Interviewer: The target is a catechol 2,3-dioxygenase-like lactoylglutathione lyase family enzyme from Actinomycetota.

Its sequence is: MPLTELSTVVVPVRDQAAALAFYTGTLGLEKISDFTYDTGERWLEVAPPGQIISLCLVASEVTGVETGIAVCSDDLPGDLERFRAAGARVDDAPLEPGVVVVWAGAPLAGRPPQFRVWDPDGNSLLIVAQVP

The starting nanobody, numbered sequentially along the chain, is: QVQLVETGGGLVQPGGSLRLSCTASGFTSGKYNDNWVRQAPGKGLEWLSGIFSLGDPRSYADSVKGRFTISRDNAKNTLYLQMNSLQPDDTAVYFCARSLKFTEDGTDPDMKYWGQGTQVTVSS

This is the structural model for those sequences.
Amino acid sequence: MPLTELSTVVVPVRDQAAALAFYTGTLGLEKISDFTYDTGERWLEVAPPGQIISLCLVASEVTGVETGIAVCSDDLPGDLERFRAAGARVDDAPLEPGVVVVWAGAPLAGRPPQFRVWDPDGNSLLIVAQVP
Amino acid sequence: QVQLVETGGGLVQPGGSLRLSCTASGFTSGKYNDNWVRQAPGKGLEWLSGIFSLGDPRSYADSVKGRFTISRDNAKNTLYLQMNSLQPDDTAVYFCARSLKFTEDGTDPDMKYWGQGTQVTVSS
Repeated sequence: MPLTELSTVVVPVRDQAAALAFYTGTLGLEKISDFTYDTGERWLEVAPPGQIISLCLVASEVTGVETGIAVCSDDLPGDLERFRAAGARVDDAPLEPGVVVVWAGAPLAGRPPQFRVWDPDGNSLLIVAQVP
Repeated sequence: QVQLVETGGGLVQPGGSLRLSCTASGFTSGKYNDNWVRQAPGKGLEWLSGIFSLGDPRSYADSVKGRFTISRDNAKNTLYLQMNSLQPDDTAVYFCARSLKFTEDGTDPDMKYWGQGTQVTVSS
């Protein structure tokens, strides 16, 4: 079988050090890979604790992407308030079912409860309540 | 079930060489990083070398740089450690391990799976 698994998703960032601080400090992800190739390029990956599928924070001049990435939360209201208190841009409240919001080329359902968060470069991710 | 099995240990004279193998089975993900770790008699674990899940880069502890080479054969699902210029203080049980994290100096690798170990003894 030629294709085997989802591996990593690219998130374009202007400054990898600043992005790392946001994704680990604000969002609570962990740095899982960090090394520099002999060409000088830094390979930098973050993921939720214990997870193997990752976000690759890649240096780019073009940012502000609606990433299409959904990350589950086991305390969605708590995470919304925690991200806001840390200074991140988030939706004012979890999205409501029946309110049309188009993000990453698709309408968001609003269920389970969910909100968007923006990184310092304007990239956005969807945080979704973990359904038992 | 996931399993890592080391082979290739044995008795070798100082200055000699030895190649260890570690065969992985039962794993469904290839995103783990491969590592060699050893434990000398009466001592704690010492990380020796790691290889990033995509095959490069490779990293080494200062104590083994230039003498040990890590490599991997993906077709055989086998990790290797070529050990040259062995000395008595290299005597230890050698383990392969798969980790979630990779850094150039082996810090905080988050070892998820371990083999049972293979004994290497270096003596006259």

Designer: All structures and binding effects discussed here are computed predictions, not experimental measurements.

Interviewer: The first step combines L100S and F102N in the binder's CDR3. What happens?

Designer: Predicted affinity falls sharply. In the starting design, L100 rests against target G50, while F102 packs against target F35 and forms backbone hydrogen bonds with target I32 and D34. The variant has no reliable pose. Losing hydrophobic contact is a plausible cause, though the two mutations cannot be judged separately. The start remains the parent, meaning the best design so far.

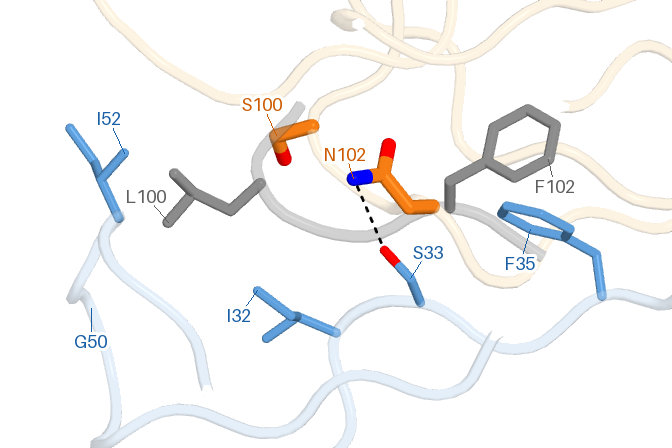
Binder mutations L100S and F102N, with old side chains in gray, new ones in orange, and target I32, S33, F35, G50 and I52 in blue. Dashes in these pictures mark polar contacts in a single prediction; the text follows the consensus of the predictions, so the two can differ.

Interviewer: What about G30S in CDR1?

Designer: Computed binding is essentially unchanged. The backbone hydrogen bond to target E5 persists, and serine adds a side-chain bond to the same residue. That bond may only repay the cost of displacing water. The parent keeps G30.

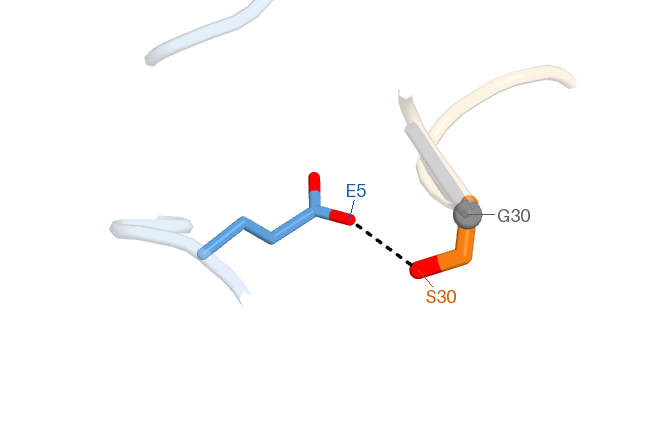
Binder mutation G30S beside target E5.

Interviewer: And K31P, one position along?

Designer: The modelled interface deteriorates badly. The binder's lysine forms a salt bridge with target E45 and a hydrogen bond with target S54. It also lies against target S7 and I52 and bonds to their backbones. Proline has neither the reach nor the charged tip for this, and it constrains the loop, which may explain why no dependable pose emerges. K31 stays.

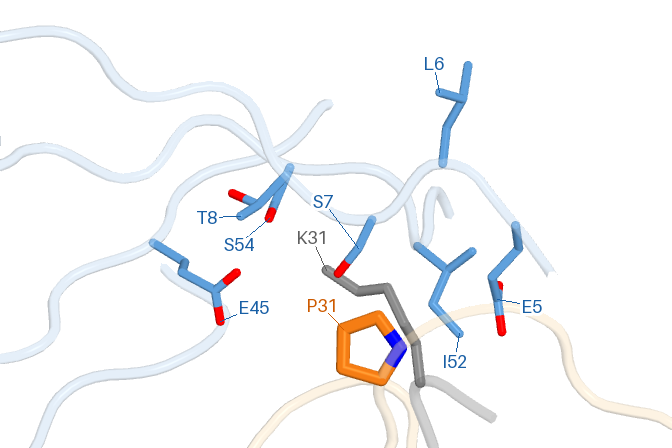
Binder mutation K31P, laid onto the parent's pose, near target S7, E45, I52 and S54.

Interviewer: How does S29R in CDR1 fare together with L100T in CDR3?

Designer: Computed binding goes far down, and both are dropped. The parent's S29 hydrogen-bonds to target E5, and its L100 touches target G50. Arginine might seem a natural partner for glutamate, but it is much bulkier than serine, while threonine is shorter and more polar than leucine. The variant cannot be placed with confidence, and either mutation could be responsible.

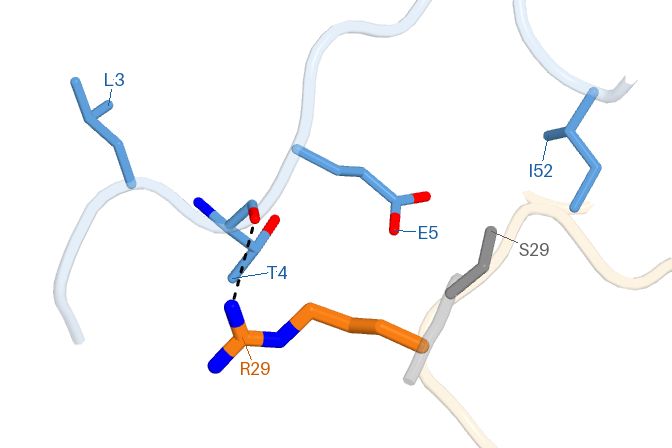
Binder mutation S29R near target L3, T4, E5 and I52.

Interviewer: Suppose the pair is S29M and F102E.

Designer: Predicted affinity falls steeply, so the parent stands. Again the pose is uncertain. Methionine cannot reproduce serine's bond to target E5. Glutamate replaces the ring that lay against target F35, bringing negative charge toward a strand that already carries E30 and D34. Both are plausible liabilities.

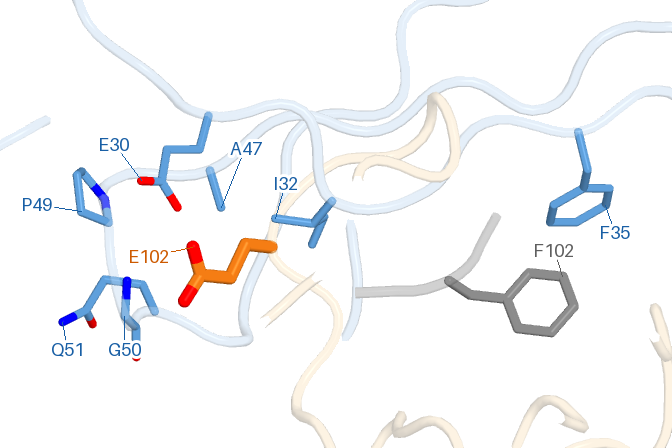
Binder mutation F102E, laid onto the parent's pose, with target residues including E30, I32 and F35.

Interviewer: Moving to CDR2, what does D56N do?

Designer: The modelled interface is about as good as before. Aspartate only grazes target F35, and asparagine grazes target F35 and Y37. With such marginal contact, the charge seems to matter little. D56 is retained.

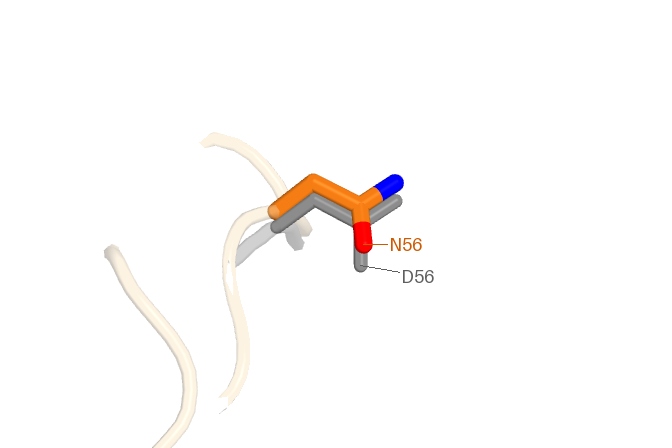
Binder mutation D56N, with no target residue close enough to be drawn.

Interviewer: And its neighbour, P57A?

Designer: Predicted affinity rises, and this becomes the parent. Alanine sits against target F35 just as proline does. The difference appears next door, where binder D56 now packs against target Y37 and hydrogen-bonds to it. Removing proline's constraint probably lets the loop settle closer to that tyrosine.

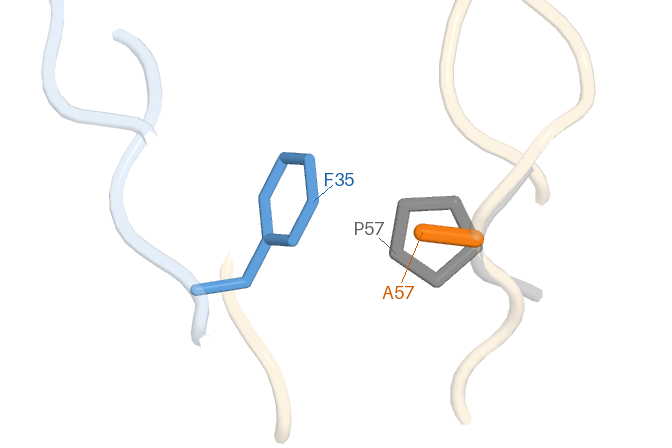
Binder mutation P57A beside target F35.

Interviewer: On that parent, what comes of S29R with the CDR3 mutation T103I?

Designer: The modelled interface deteriorates severely, and neither is kept. R29 lies against target E5 without serine's hydrogen bond, and I103 loses threonine's faint contact with target D34. Elsewhere, target S33 meets binder F102 instead of F52, and binder D56 lets go of target Y37. Each variant replacing S29 has fared poorly, suggesting that a small polar residue suits it, but each also carries another mutation.

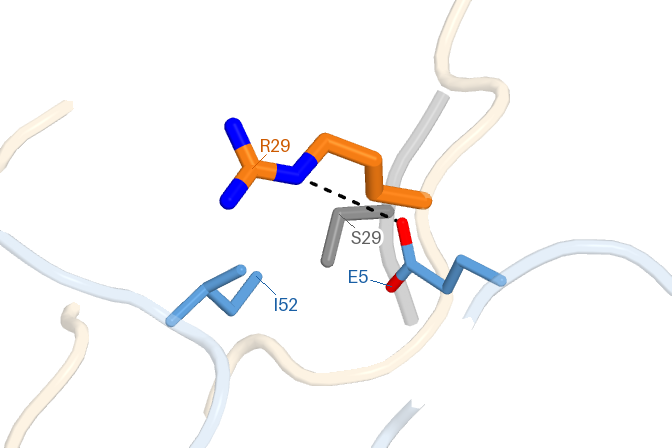
Binder mutation S29R with target E5 and I52.

Interviewer: What does S53R in CDR2 do on its own?

Designer: Computed binding stays about level. Serine has no stable contact, whereas arginine reaches target E45 to form a salt bridge. However, binder K31 loses its own bridge to E45 and its contacts with target S7. The gain and losses appear to cancel, and the parent is unchanged.

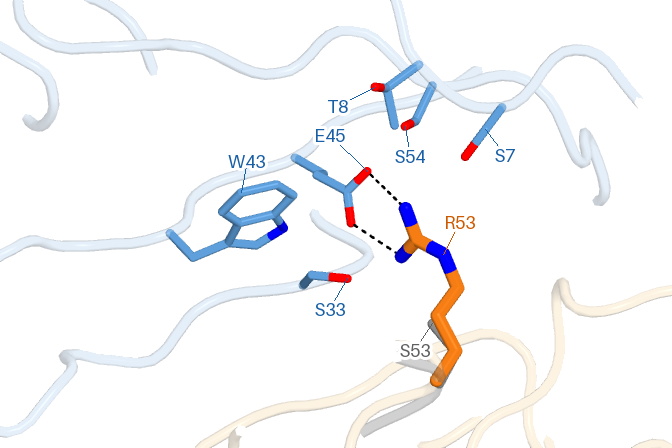
Binder mutation S53R among target S7, W43, E45 and S54.

Interviewer: And S53R together with P109E in CDR3?

Designer: Computed binding goes up, and both mutations enter the parent. R53 again pairs with target E45, and this time binder K31 keeps its contacts, although binder F52 leaves target S33 and binder L100 leaves target G50. Comparison with the previous step points to P109E as the difference, at least alongside R53. Position 109 has no lasting contact before or after, so its effect is presumably indirect, perhaps through loop shape.

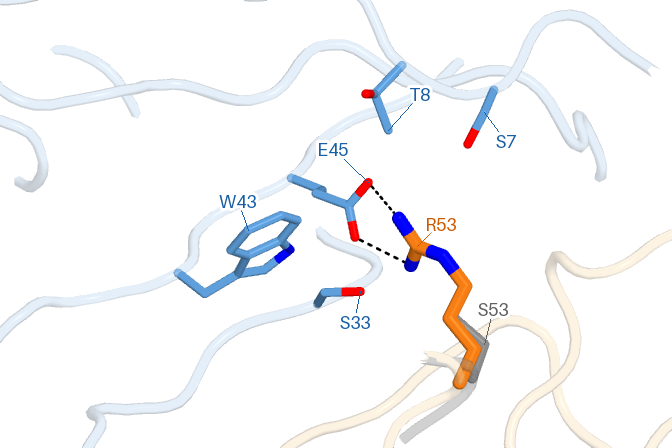
Binder mutation S53R with target S7, T8, S33, W43 and E45.

Interviewer: What follows from G106M and K112D, both in CDR3?

Designer: The modelled interface improves, giving a new parent. Neither position steadily touches the target in either design, and binder E104 loses its hydrogen bond to the backbone of target T36. The contacts do not explain the gain or reveal which mutation supplies it.

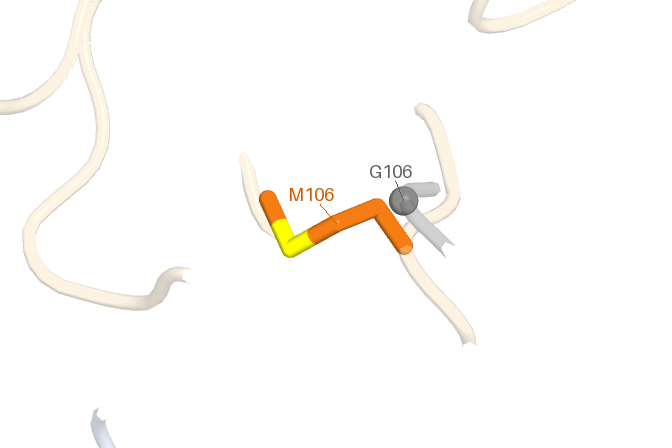
Binder mutation G106M, with no target residue near enough to be shown.

Interviewer: Back in CDR1, how does K31Y compare?

Designer: Predicted affinity falls a long way. Tyrosine packs against target E5, S7 and I52, but the salt bridge to target E45 and the hydrogen bonds to target S7, I52 and S54 disappear. This site seems to want a positive group donating hydrogen bonds, which aromatic bulk cannot replace. The parent keeps lysine.

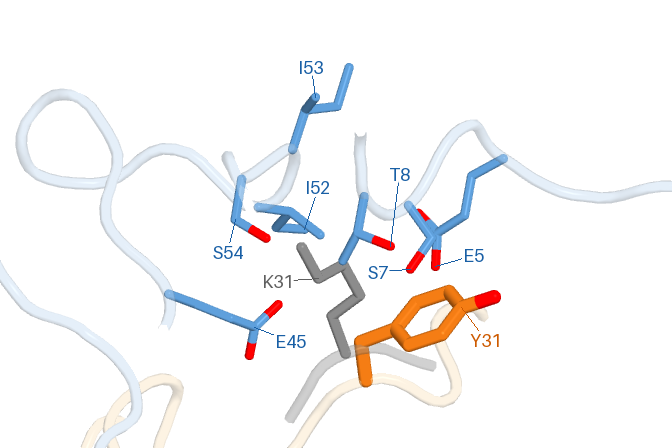
Binder mutation K31Y amid target E5, S7, E45, I52 and S54.

Interviewer: What about K31M, paired with D56V in CDR2?

Designer: Computed binding goes down, so the pair is set aside. Methionine resembles lysine's flexible stem and touches target E5 and I52, but makes none of its polar contacts. Valine still packs against target Y37 without aspartate's hydrogen bond, and binder L100 regains target G50. Both mutations give up polar bonds while retaining some packing, and either could account for the decline.

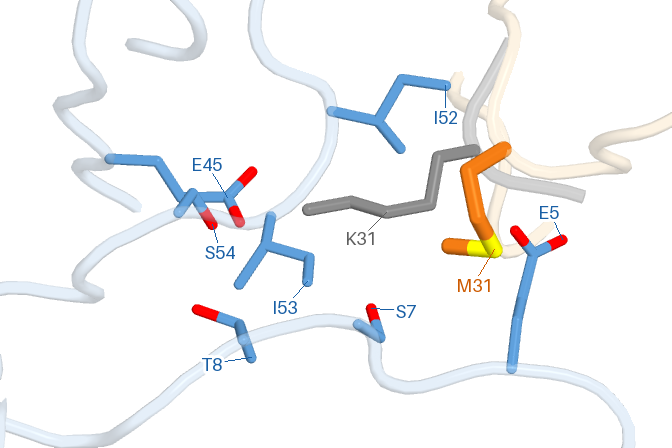
Binder mutation K31M with target E5, S7, E45, I52 and S54.

Interviewer: How does F52M in CDR2 turn out?

Designer: The modelled interface deteriorates greatly. Phenylalanine lies against target F35 and W43, while methionine retains only F35. Binder L54 also loses target W43, and binder D56 loses target Y37. The rigid ring probably seats the whole loop on this aromatic patch. F52 stays.

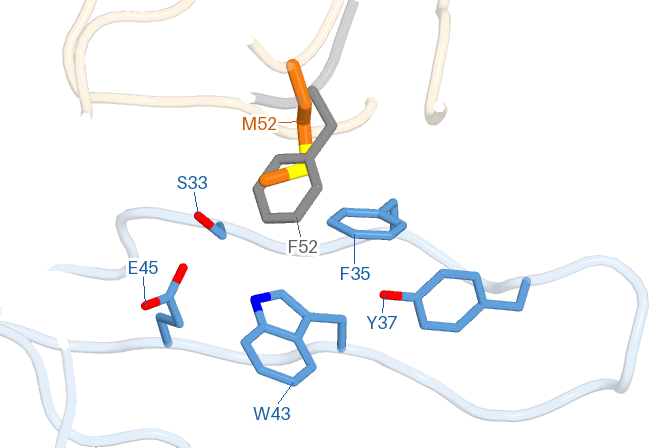
Binder mutation F52M near target F35, Y37 and W43.

Interviewer: And A57W, in the same loop?

Designer: Predicted affinity holds roughly steady. Tryptophan keeps alanine's contact with target F35 and extends to target Y37. There is apparently room for a large ring, but the extra packing brings no clear benefit, so alanine remains.

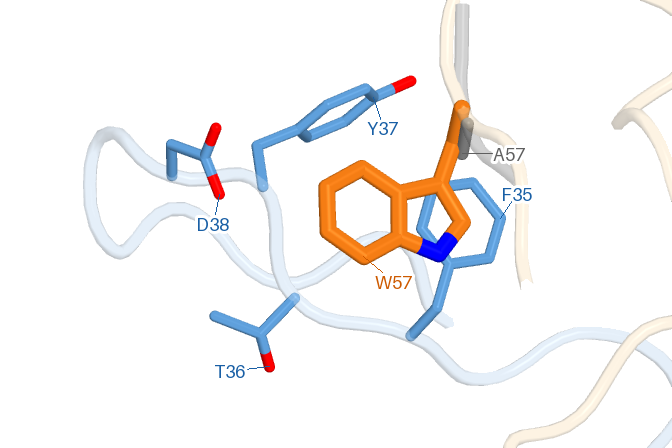
Binder mutation A57W alongside target F35, T36, Y37 and D38.

Interviewer: What happens with R53T in CDR2 plus K101Y in CDR3?

Designer: Computed binding goes down heavily, and the parent is retained. T53 loses arginine's salt bridge to target E45. Y101 still packs against target I32, but offers target E30 a hydrogen bond in place of lysine's salt bridge and packing. Binder L54 and D56 also separate from target W43 and Y37, respectively. Removing positive charges opposite an acidic surface is a likely cause, though each mutation's share is unknown.

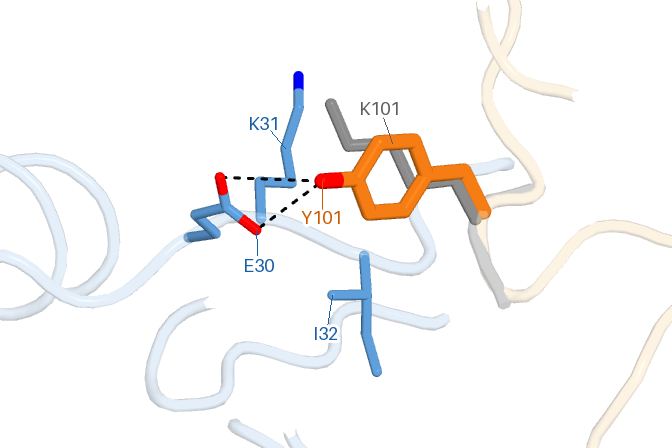
Binder mutation K101Y beside target E30, K31 and I32.

Interviewer: Which design ranks best overall?

Designer: The one carrying S53R, P57A, G106M, P109E and K112D. Its predicted affinity is far above that of the start, and its interface is modelled with confidence.

Its sequence is: QVQLVETGGGLVQPGGSLRLSCTASGFTSGKYNDNWVRQAPGKGLEWLSGIFRLGDARSYADSVKGRFTISRDNAKNTLYLQMNSLQPDDTAVYFCARSLKFTEDMTDEDMDYWGQGTQVTVSS

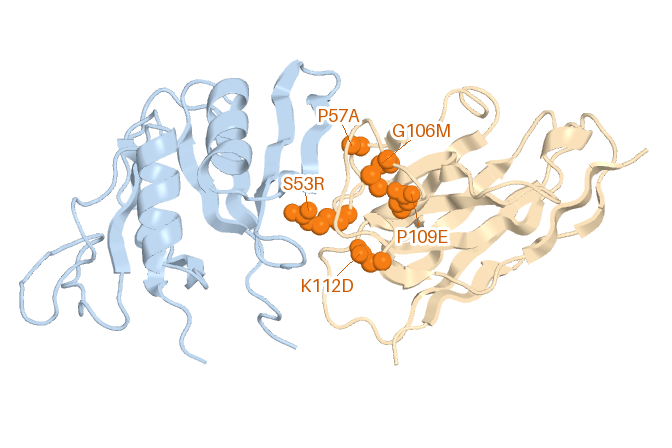
The whole final complex, with the target in pale blue, the binder in pale orange and side chains that differ from the start as orange spheres.

Interviewer: What does this target want from a binder?

Designer: The predictions favor positive side chains facing the target's E45 and E30: binder K31 and R53 at the first, and K101 at the second. The case is clearest for K31, whose charge and hydrogen bonds seem hard to replace. Nearby, small S29 and the backbone of G30 bond to target E5.

They also favor aromatic packing. Binder F52 meets target F35 and W43, supported by L54, while binder F102 meets F35 and pairs its backbone with the target strand at I32 and D34. Binder L100 adds hydrophobic contact with target I52. Alanine is preferred to proline at binder position 57, apparently helping D56 bond to target Y37. Away from direct contact, the predictions favor E109 alongside R53, and M106 with D112, for reasons that remain unclear.

They argue against replacing binder K31 or removing the ring of F52. On the less certain evidence of paired mutations, they also discourage bulk at binder position 29, polar replacements at 100 and 102, and removing the charges at 53 and 101 together. An added contact alone, as with G30S or A57W, need not raise predicted affinity.